A lysine on the helical face of an ESAT-6-like protein from Clostridium sits in a small cradle of antibody side chains, its hydrocarbon stem against phenylalanine and leucine and its charged tip paired with aspartate. That protein is the target, and the binder is an antibody Fv. Every structure and every verdict on binding here comes from computation, with nothing measured at the bench.

Target sequence: MADKIRLTVSEIDHTASVFAKNGQDIENVLKALTNEKNKLVSSWEGDAAKAFSSEFDQFAPQVTQFAKLVEQIGQQLKSASKTMQDTDAKVASALHR

Starting Fv: VH: EVQLQQSGTVLARPGASVKMSCEASGYTFDIYTAHWVKQRPGQGLEWIGAINTYLGQTSYIQKFKGKAKLTAVTSTTSVYMELSSLTNEDSAVYYCTLGILIDNMDYWGQGTLVTVSA VL: EIVLTQSPVTLSVTPGDSVSLSCRASRDINIFLHWFQQTSHESPRLLIKYASTLESGIPSRFSGSGSGTDFTLSINSVETEDFGMYFCQQDLDSISTFGGGTKLEIK

Modelled complex:
């Protein structure tokens, strides 16, 4: 039982890290694409450039919300792993008195 | 509730180095970005640099490259900044601030006062 | 490095007034602009993130708007606790910067 909890905690911790990394990567991709949009629009005039920039800017908040959700899942998984580990320690302590 | 506790006031001479600390309490965080910010008396905020403890990446504004060195201990949620070759211009309050969700500066330490005098 | 220019440098107002503070970026930073308040001898606190998202626990009289290069922090009906310094900060690049600040003071 304790060995299965330790393996499960290790697997949950790994998954938490993957979600946290990918949440940050999603925001970093949005930042990189913002820089590319700025380069394109800086030399492009007219209604089409304004429409492209406006559509991109409207998209950005949705991407940041998704990135935050992905990172939050990582934090929640880390919290769950910690709770499982603490519960096992409390049970072990109670049995030893 | 997350709280950041910074190390105490430093009195230093020109040419010395100082290493200051910032410790988080309230949660165990191994996934965060820590920033350091300088504020001279009566002046605004000046960003020094950041360390992402998950990715192991550091960044510094040009003025502080080679001047500041950021390190972190993720198991204890502790962050450190070392300032080298101190001058009178380094006399300031130095804040640490943590962002636990996508580089937001959600939590701020109380500041560390550094005074450099001959 | 991205320069943020805040204006005005100082705003003198009476409690109950509504005010707007400006932050202009040297290049397009999309929504990666955040607003901080620093009152008398305390650490800064985050007010607005991503140009317009109110941080948890911040009174609804604060709001943010703008994208790209021009950003505004608005305070609807200033209260006595609101006097202090206001800073904008960008984190589009890995190198972050702060604006020079706007002092909100009692008239």
């Amino acid at each position: 039982m304790a060995d299965k909890i330790r393996l499960t905690v290790s697997e949950i911790d790994h998954t938490a890290s993957v979600f946290a990394k990918n949440g940050q990567d999603i925001e970093n991709v949005l930042k990189a694409l913002t820089n590319e949009k700025n380069k394109l629009v800086s030399s492009w005039e007219g209604d089409a450039a304004k429409a492209f920039s406006s559509e991109f800017d409207q998209f950005a908040p949705q991407v940041t919300q998704f990135a935050k959700l992905v990172e939050q899942i990582g934090q929640q998984l880390k919290s769950a792993s910690k709770t499982m580990q603490d519960t096992d320690a409390k049970v072990a302590s109670a049995l030893h008195r | 509730e997350v709280q950041l506790q910074q190390s105490g006031t430093v009195l230093a001479r020109p040419g010395a180095s100082v290493k200051m600390s910032c410790e988080a309490s309230g949660y165990t965080f191994d996934i965060y970005t820590a920033h350091w910010v300088k504020q001279r008396p009566g002046q605004g905020l000046e960003w020094i640099g950041a360390i992402n403890t998950y990715l192991g990446q550091t960044s510094y504004i040009q003025k502080f490259k080679g001047k500041a060195k950021l390190t972190a201990v993720t198991s204890t949620t502790s962050v450190y900044m070392e300032l080298s070759s101190l001058t009178n211009e380094d006399s300031a309050v130095y804040y640490c601030t943590l962002g636990i969700l996508i580089d937001n500066m959600d939590y701020w330490g109380q500041g560390t006062l550094v005074t450099v005098s001959a | 490095e991205i320069v943020l220019t805040q204006s005005p440098v100082t705003l003198s107002v009476t409690p109950g007034d509504s005010v707007s503070l400006s932050c202009r970026a040297s290049r397009d930073i999309n929504i990666f602009l955040h607003w901080f308040q620093q009152t008398s001898h305390e650490s800064p606190r985050l007010l607005i993130k991503y140009a317009s998202t109110l941080e948890s626990g911040i009174p609804s009289r604060f709001s943010g708007s703008g994208s790209g290069t021009d950003f505004t922090l608005s305070i609807n009906s200033v209260e006595t606790e609101d006097f202090g310094m206001y800073f904008c900060q960008q984190d589009l690049d890995s190198i972050s910067t702060f604006g020079g600040g706007t002092k909100l003071e009692i008239k």

Numbering runs sequentially along each chain and follows no antibody scheme. The cradled lysine is target K31, held by light-chain F32, D91 and L92. Nearby, light-chain D28 forms a salt bridge with target K37, and light-chain Y50 hydrogen-bonds to target E27. Heavy-chain Y54 rests on target K21, while heavy-chain L101 and I102 reach the helix carrying target K68, E71 and Q75. Each round modifies the current lead, initially this Fv, and is compared with it.

Round 1, heavy-chain F29->L + Y54->P, is predicted to weaken binding greatly. Previously, F29 in CDR-H1 only grazes target Q75 and Y54 in CDR-H2 lies against target K21. The variant has no reliable docked structure. Proline removes an aromatic surface and constrains the backbone, which could disturb the loop, but the substitutions cannot be judged separately.

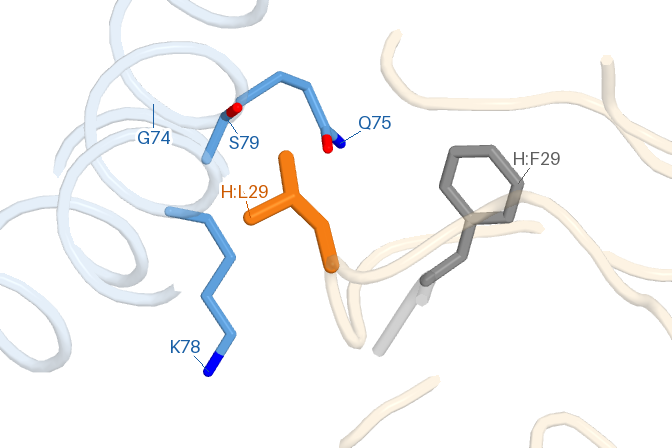
Heavy-chain F29->L overlaid on the earlier pose, with the old side chain gray, the new one orange and target G74, Q75, K78 and S79 blue. Each close-up shows one of several predicted models, with close polar atoms joined by dashes; the text goes by what most predictions agree on, which may be fewer bonds.

In round 2, heavy-chain Y54->L + L55->Y + L101->Q, predicted affinity falls sharply. L55 has no stable contact to lose, but Y54 covers target K21 and L101 in CDR-H3 leans on target E71 and Q75. The model cannot place the variant with confidence, so lost packing is only a possible explanation.

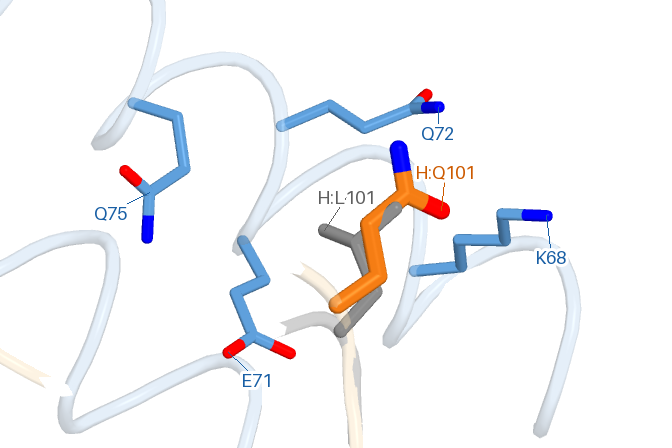
Heavy-chain L101->Q superimposed on the earlier pose near target K68, E71, Q72 and Q75.

Round 3 tries heavy-chain I31->L, and predicted binding is stronger. The CDR-H1 isoleucine merely brushes target S17, A20 and Q24, whereas leucine packs against target K21. Leucine branches farther from the backbone, which may help it reach the lysine's nonpolar stem. This variant becomes the current lead.

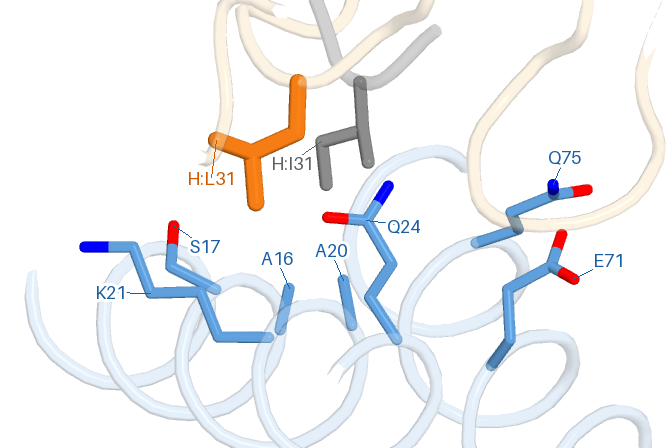
Heavy-chain I31->L beside target S17, A20, K21 and Q24.

Round 4 changes CDR-H3 with heavy-chain G99->D + L101->W + I102->L and outperforms the current lead in silico. Position 99 stays off the target. W101 keeps the leucine's contacts with target A20, E71 and Q75, extends to G74 and K78, and adds a backbone hydrogen bond to K68. L102 retains target Q24, A67 and K68, packs on E71 in place of a backbone hydrogen bond, and leaves E27. Heavy-chain Y54 loses target K21 and D25.

A broad indole plausibly suits the shallow surface left by alanine and glycine, although no substitution is isolated here. The whole set is carried forward, and in this new lead heavy-chain F29 lies across target A16, S17, A20 and K78.

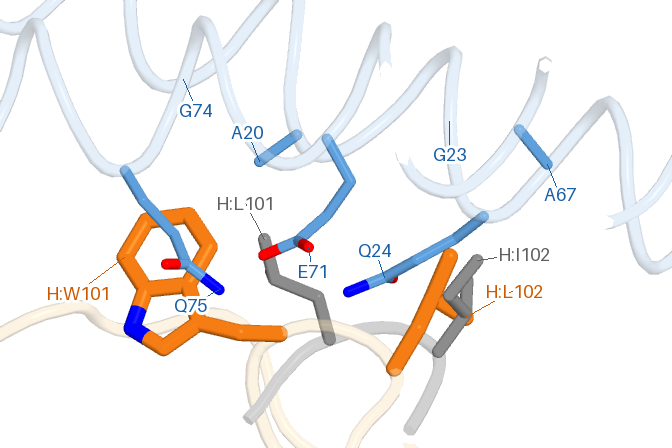
Heavy-chain L101->W + I102->L among target A20, Q24, A67, E71, G74 and Q75.

Round 5, heavy-chain F29->D + light-chain D93->N, brings a large predicted loss. The aspartate gives up the ring's packing and only skims target S17, while heavy-chain W101 loses its hold on target K68 and E71. Light-chain position 93 in CDR-L3 grazes target N35 either way, so suspicion falls on position 29.

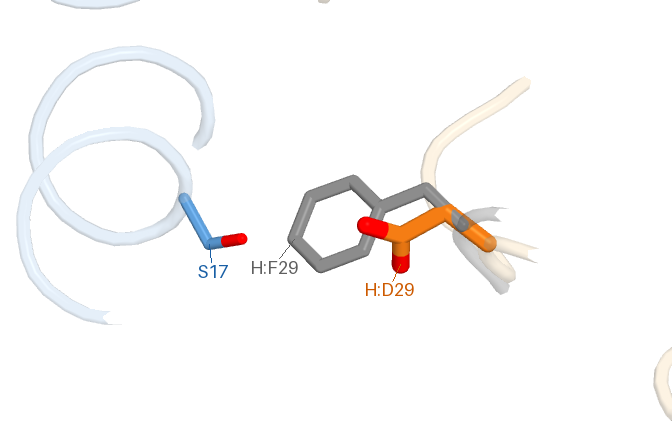
Heavy-chain F29->D near target S17, with the old binder superimposed on the new pose.

Round 6 tests heavy-chain F29->D alone, and predicted affinity again drops steeply. D29 forms a salt bridge with target K78 but no longer covers A16, S17 and A20. An exposed ion pair competes with water, and it apparently cannot repay the loss of buried nonpolar surface.

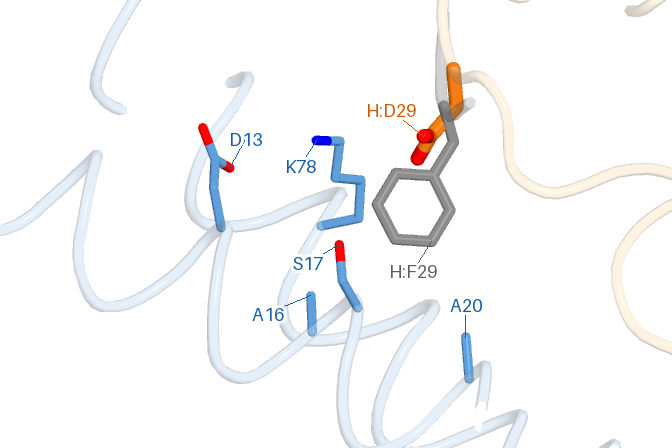
Heavy-chain F29->D facing target D13, A16, S17, A20 and K78.

With light-chain N30->Y in round 7, predicted binding is much weaker. The CDR-L1 asparagine both hydrogen-bonds to and rests on target T34. The tyrosine variant yields no trustworthy complex, perhaps because the ring is too large for this spot against the helix.

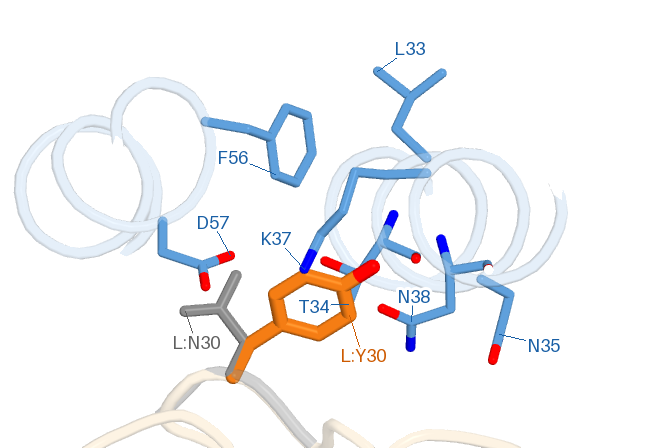
Light-chain N30->Y overlaid on the earlier pose near target T34, K37, N38 and D57.

Round 8, light-chain D28->Y, underperforms in silico. The CDR-L1 aspartate pairs with target K37 but also sits near the like-charged D57. Tyrosine keeps the backbone hydrogen bond to target N38, packs on K37, N38 and D57, and hydrogen-bonds to D57. Despite that appealing fit, the salt bridge is gone and heavy-chain L102 slips off target K68, either of which may account for the result.

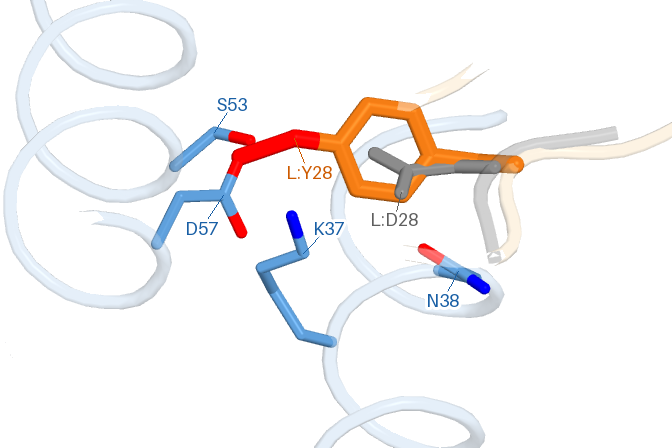
Light-chain D28->Y beside target K37, N38, S53 and D57.

Heavy-chain F29->D + Q57->T, in round 9, is predicted to weaken binding severely. Q57 in CDR-H2 has no lasting target contact, and the variant cannot be docked reliably. Removing the F29 ring is already enough for a loss of this size, so little is learned about threonine.

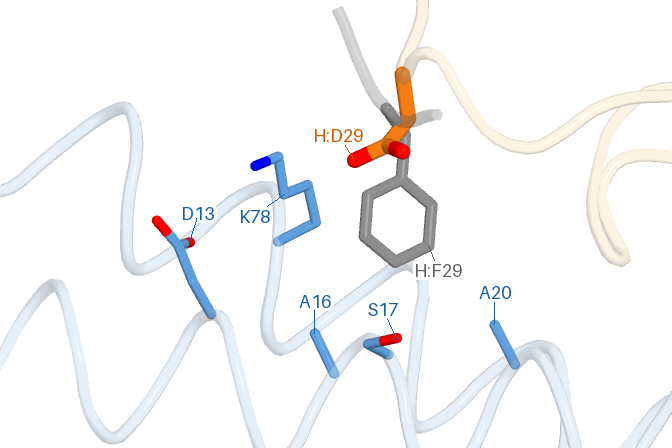
Heavy-chain F29->D placed on the earlier pose near target A16, S17, A20 and K78.

Round 10 combines heavy-chain L55->F + light-chain R27->T + F32->L, and predicted affinity falls far below the current lead's. No dependable pose emerges. Beforehand, L55 only brushes target N28 and R27 makes no steady contact, while F32 spans target E27, L30, K31 and T64. Shrinking that central ring is the likeliest cause, though it is not tested alone.

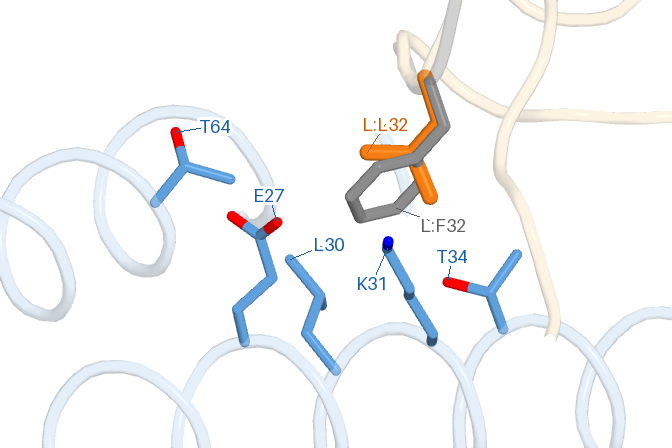
Light-chain F32->L overlaid on the earlier pose among target E27, L30, K31, T34 and T64.

Round 11, heavy-chain F29->D + L55->R, gives a predicted loss. D29 abandons the aromatic packing and scarcely reaches target K78. R55, however, turns a glancing contact with target N28 into a salt bridge with D25. The setback is milder than with F29->D alone, suggesting that arginine compensates in part.

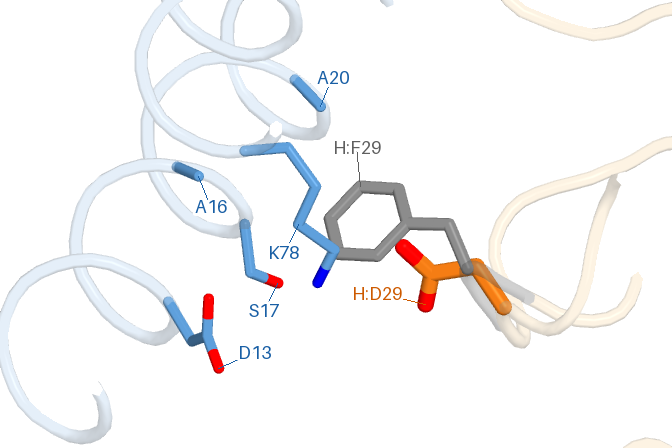
Heavy-chain F29->D near target A16, S17, A20 and K78.

For light-chain I31->W in round 12, predicted binding is weaker. Tryptophan keeps this CDR-L1 position's contacts with target A60 and P61 and adds D57. Across the interface, heavy-chain Y27, F29 and Y54 pick up contacts, but W101 loses target A20, K68 and E71. The extra bulk may shift the whole Fv, so that a snugger local fit costs contacts far away.

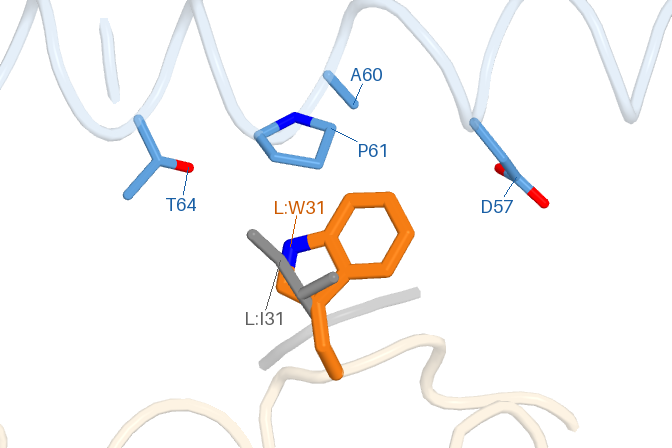
Light-chain I31->W against target D57, A60, P61 and T64.

Round 13, heavy-chain F29->D + D103->G + light-chain N30->S, underperforms in silico. D29 again trades packing for a salt bridge to target K78, and glycine erases the CDR-H3 salt bridge between D103 and target K68. S30 leaves target T34 and hydrogen-bonds to D57. The drop is smaller than for F29->D alone, but which of the other substitutions softens it is unresolved.

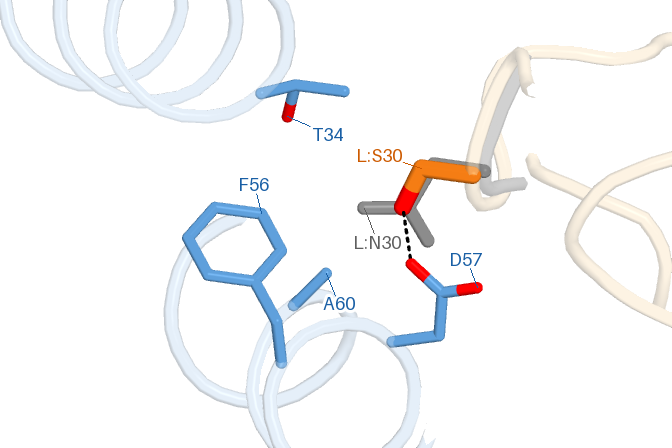
Light-chain N30->S near target T34, F56, D57 and A60.

Round 14 introduces heavy-chain F29->G + L55->I, with a steep fall in predicted affinity and no credible pose. Glycine strips away the side chain covering target A16, S17, A20 and K78, and may loosen the loop as well. Since L55 hardly meets target N28, position 29 is the more probable cause.

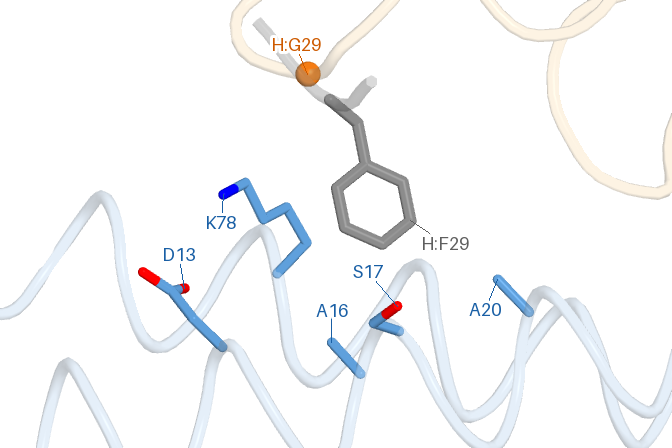
Heavy-chain F29->G superimposed on the earlier pose by target A16, S17, A20 and K78.

In round 15, heavy-chain Y54->R + light-chain Y50->M + D91->N, predicted binding is far weaker. In the current lead, Y54 rests on target Q24 and hydrogen-bonds to N28. Y50 in CDR-L2 hydrogen-bonds to target E27 and packs on E27 and T64, and D91 in CDR-L3 pairs with target K31. Both hydroxyls and the negative charge disappear together, and without a reliable structure the cost cannot be apportioned.

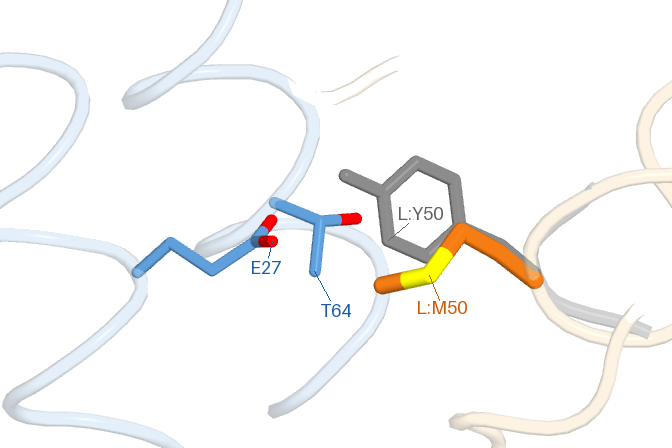
Light-chain Y50->M overlaid on the earlier pose beside target E27 and T64.

Round 16, heavy-chain F29->Y + light-chain D28->E, produces a large predicted loss. Y29 packs on and hydrogen-bonds to target K78 but leaves A16, S17 and A20. E28 keeps the backbone bond to target N38 and stays near D57, yet loses the K37 salt bridge, and light-chain N30 loses its hydrogen bond to target T34. Even conservative substitutions seem able to spoil a precise fit.

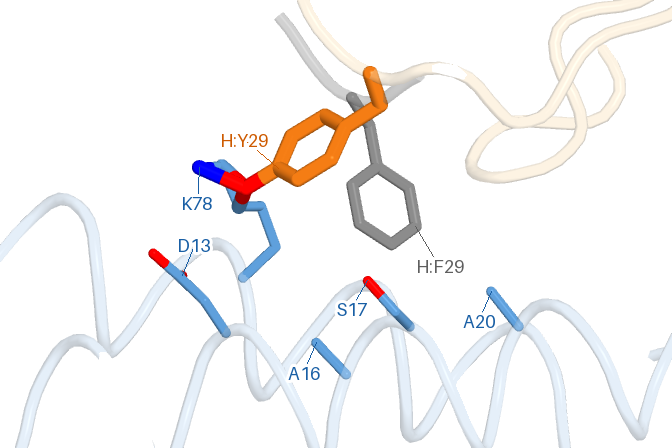
Heavy-chain F29->Y facing target A16, S17, A20 and K78.

Round 17, heavy-chain L55->R + light-chain N30->S, is predicted to strengthen binding. R55 replaces a faint touch on target N28 with the D25 salt bridge, and S30 exchanges target T34 for a hydrogen bond to D57. Light-chain framework S67 also settles on D57, and heavy-chain Y54 gains target A20 and K21, while L102 loses Q24 and K68. Both substitutions appeared earlier beside F29->D, which probably masked their value. Each gives an acidic target residue a partner, but their shares of the gain are unknown. The pair is kept.

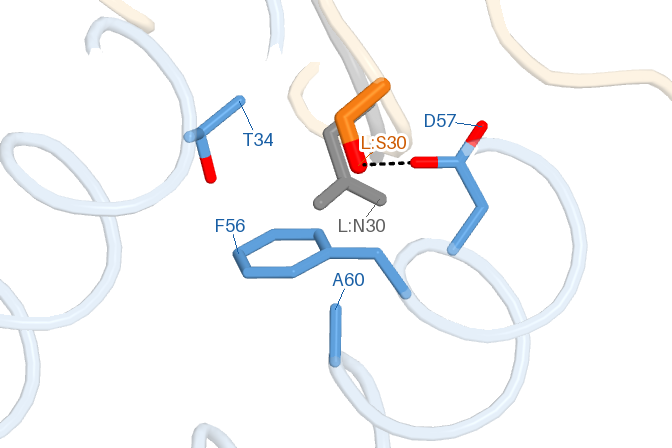
Light-chain N30->S with target T34, F56, D57 and A60.

This last lead is the best design overall, with a confidently modelled interface and much stronger predicted binding than the starting Fv. It carries heavy-chain I31->L + L55->R + G99->D + L101->W + I102->L and light-chain N30->S.

Final Fv: VH: EVQLQQSGTVLARPGASVKMSCEASGYTFDLYTAHWVKQRPGQGLEWIGAINTYRGQTSYIQKFKGKAKLTAVTSTTSVYMELSSLTNEDSAVYYCTLDIWLDNMDYWGQGTLVTVSA VL: EIVLTQSPVTLSVTPGDSVSLSCRASRDISIFLHWFQQTSHESPRLLIKYASTLESGIPSRFSGSGSGTDFTLSINSVETEDFGMYFCQQDLDSISTFGGGTKLEIK

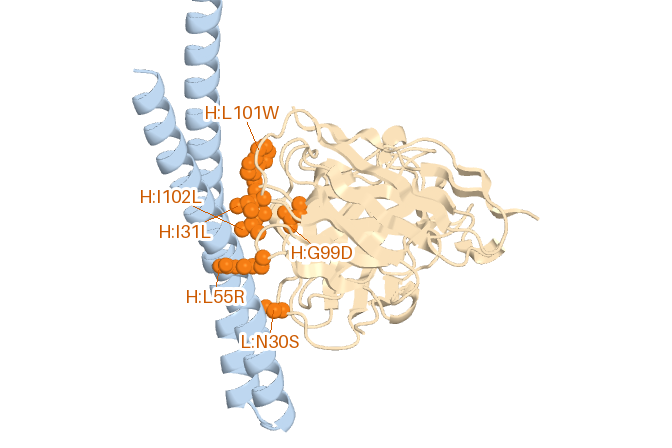
The final complex, with the target pale blue, the binder pale orange and side chains that differ from the start as orange spheres.

Against this target, the predictions favor nonpolar cover over the helices, flanked by well-placed polar partners. On the heavy chain, that means phenylalanine at 29 over target A16, S17 and A20, leucine at 31 against K21, and tyrosine at 54 along A20, K21 and Q24. Tryptophan at 101 and leucine at 102, supported only as a set with D99, finish against target Q75, A67 and E71. Heavy-chain R55 and D103 supply opposite charges for target D25 and K68.

On the light chain, the favored design keeps F32, D91 and L92 around target K31 and Y50 bonded to E27, though none is tested singly. The models prefer aspartate at 28 for target K37, a small hydrogen-bonding side chain at 30, and modest hydrophobic bulk at 31 over target A60 and P61. They disfavor large rings at those light-chain positions, and above all trading the packing of heavy-chain F29 for a polar contact with target K78.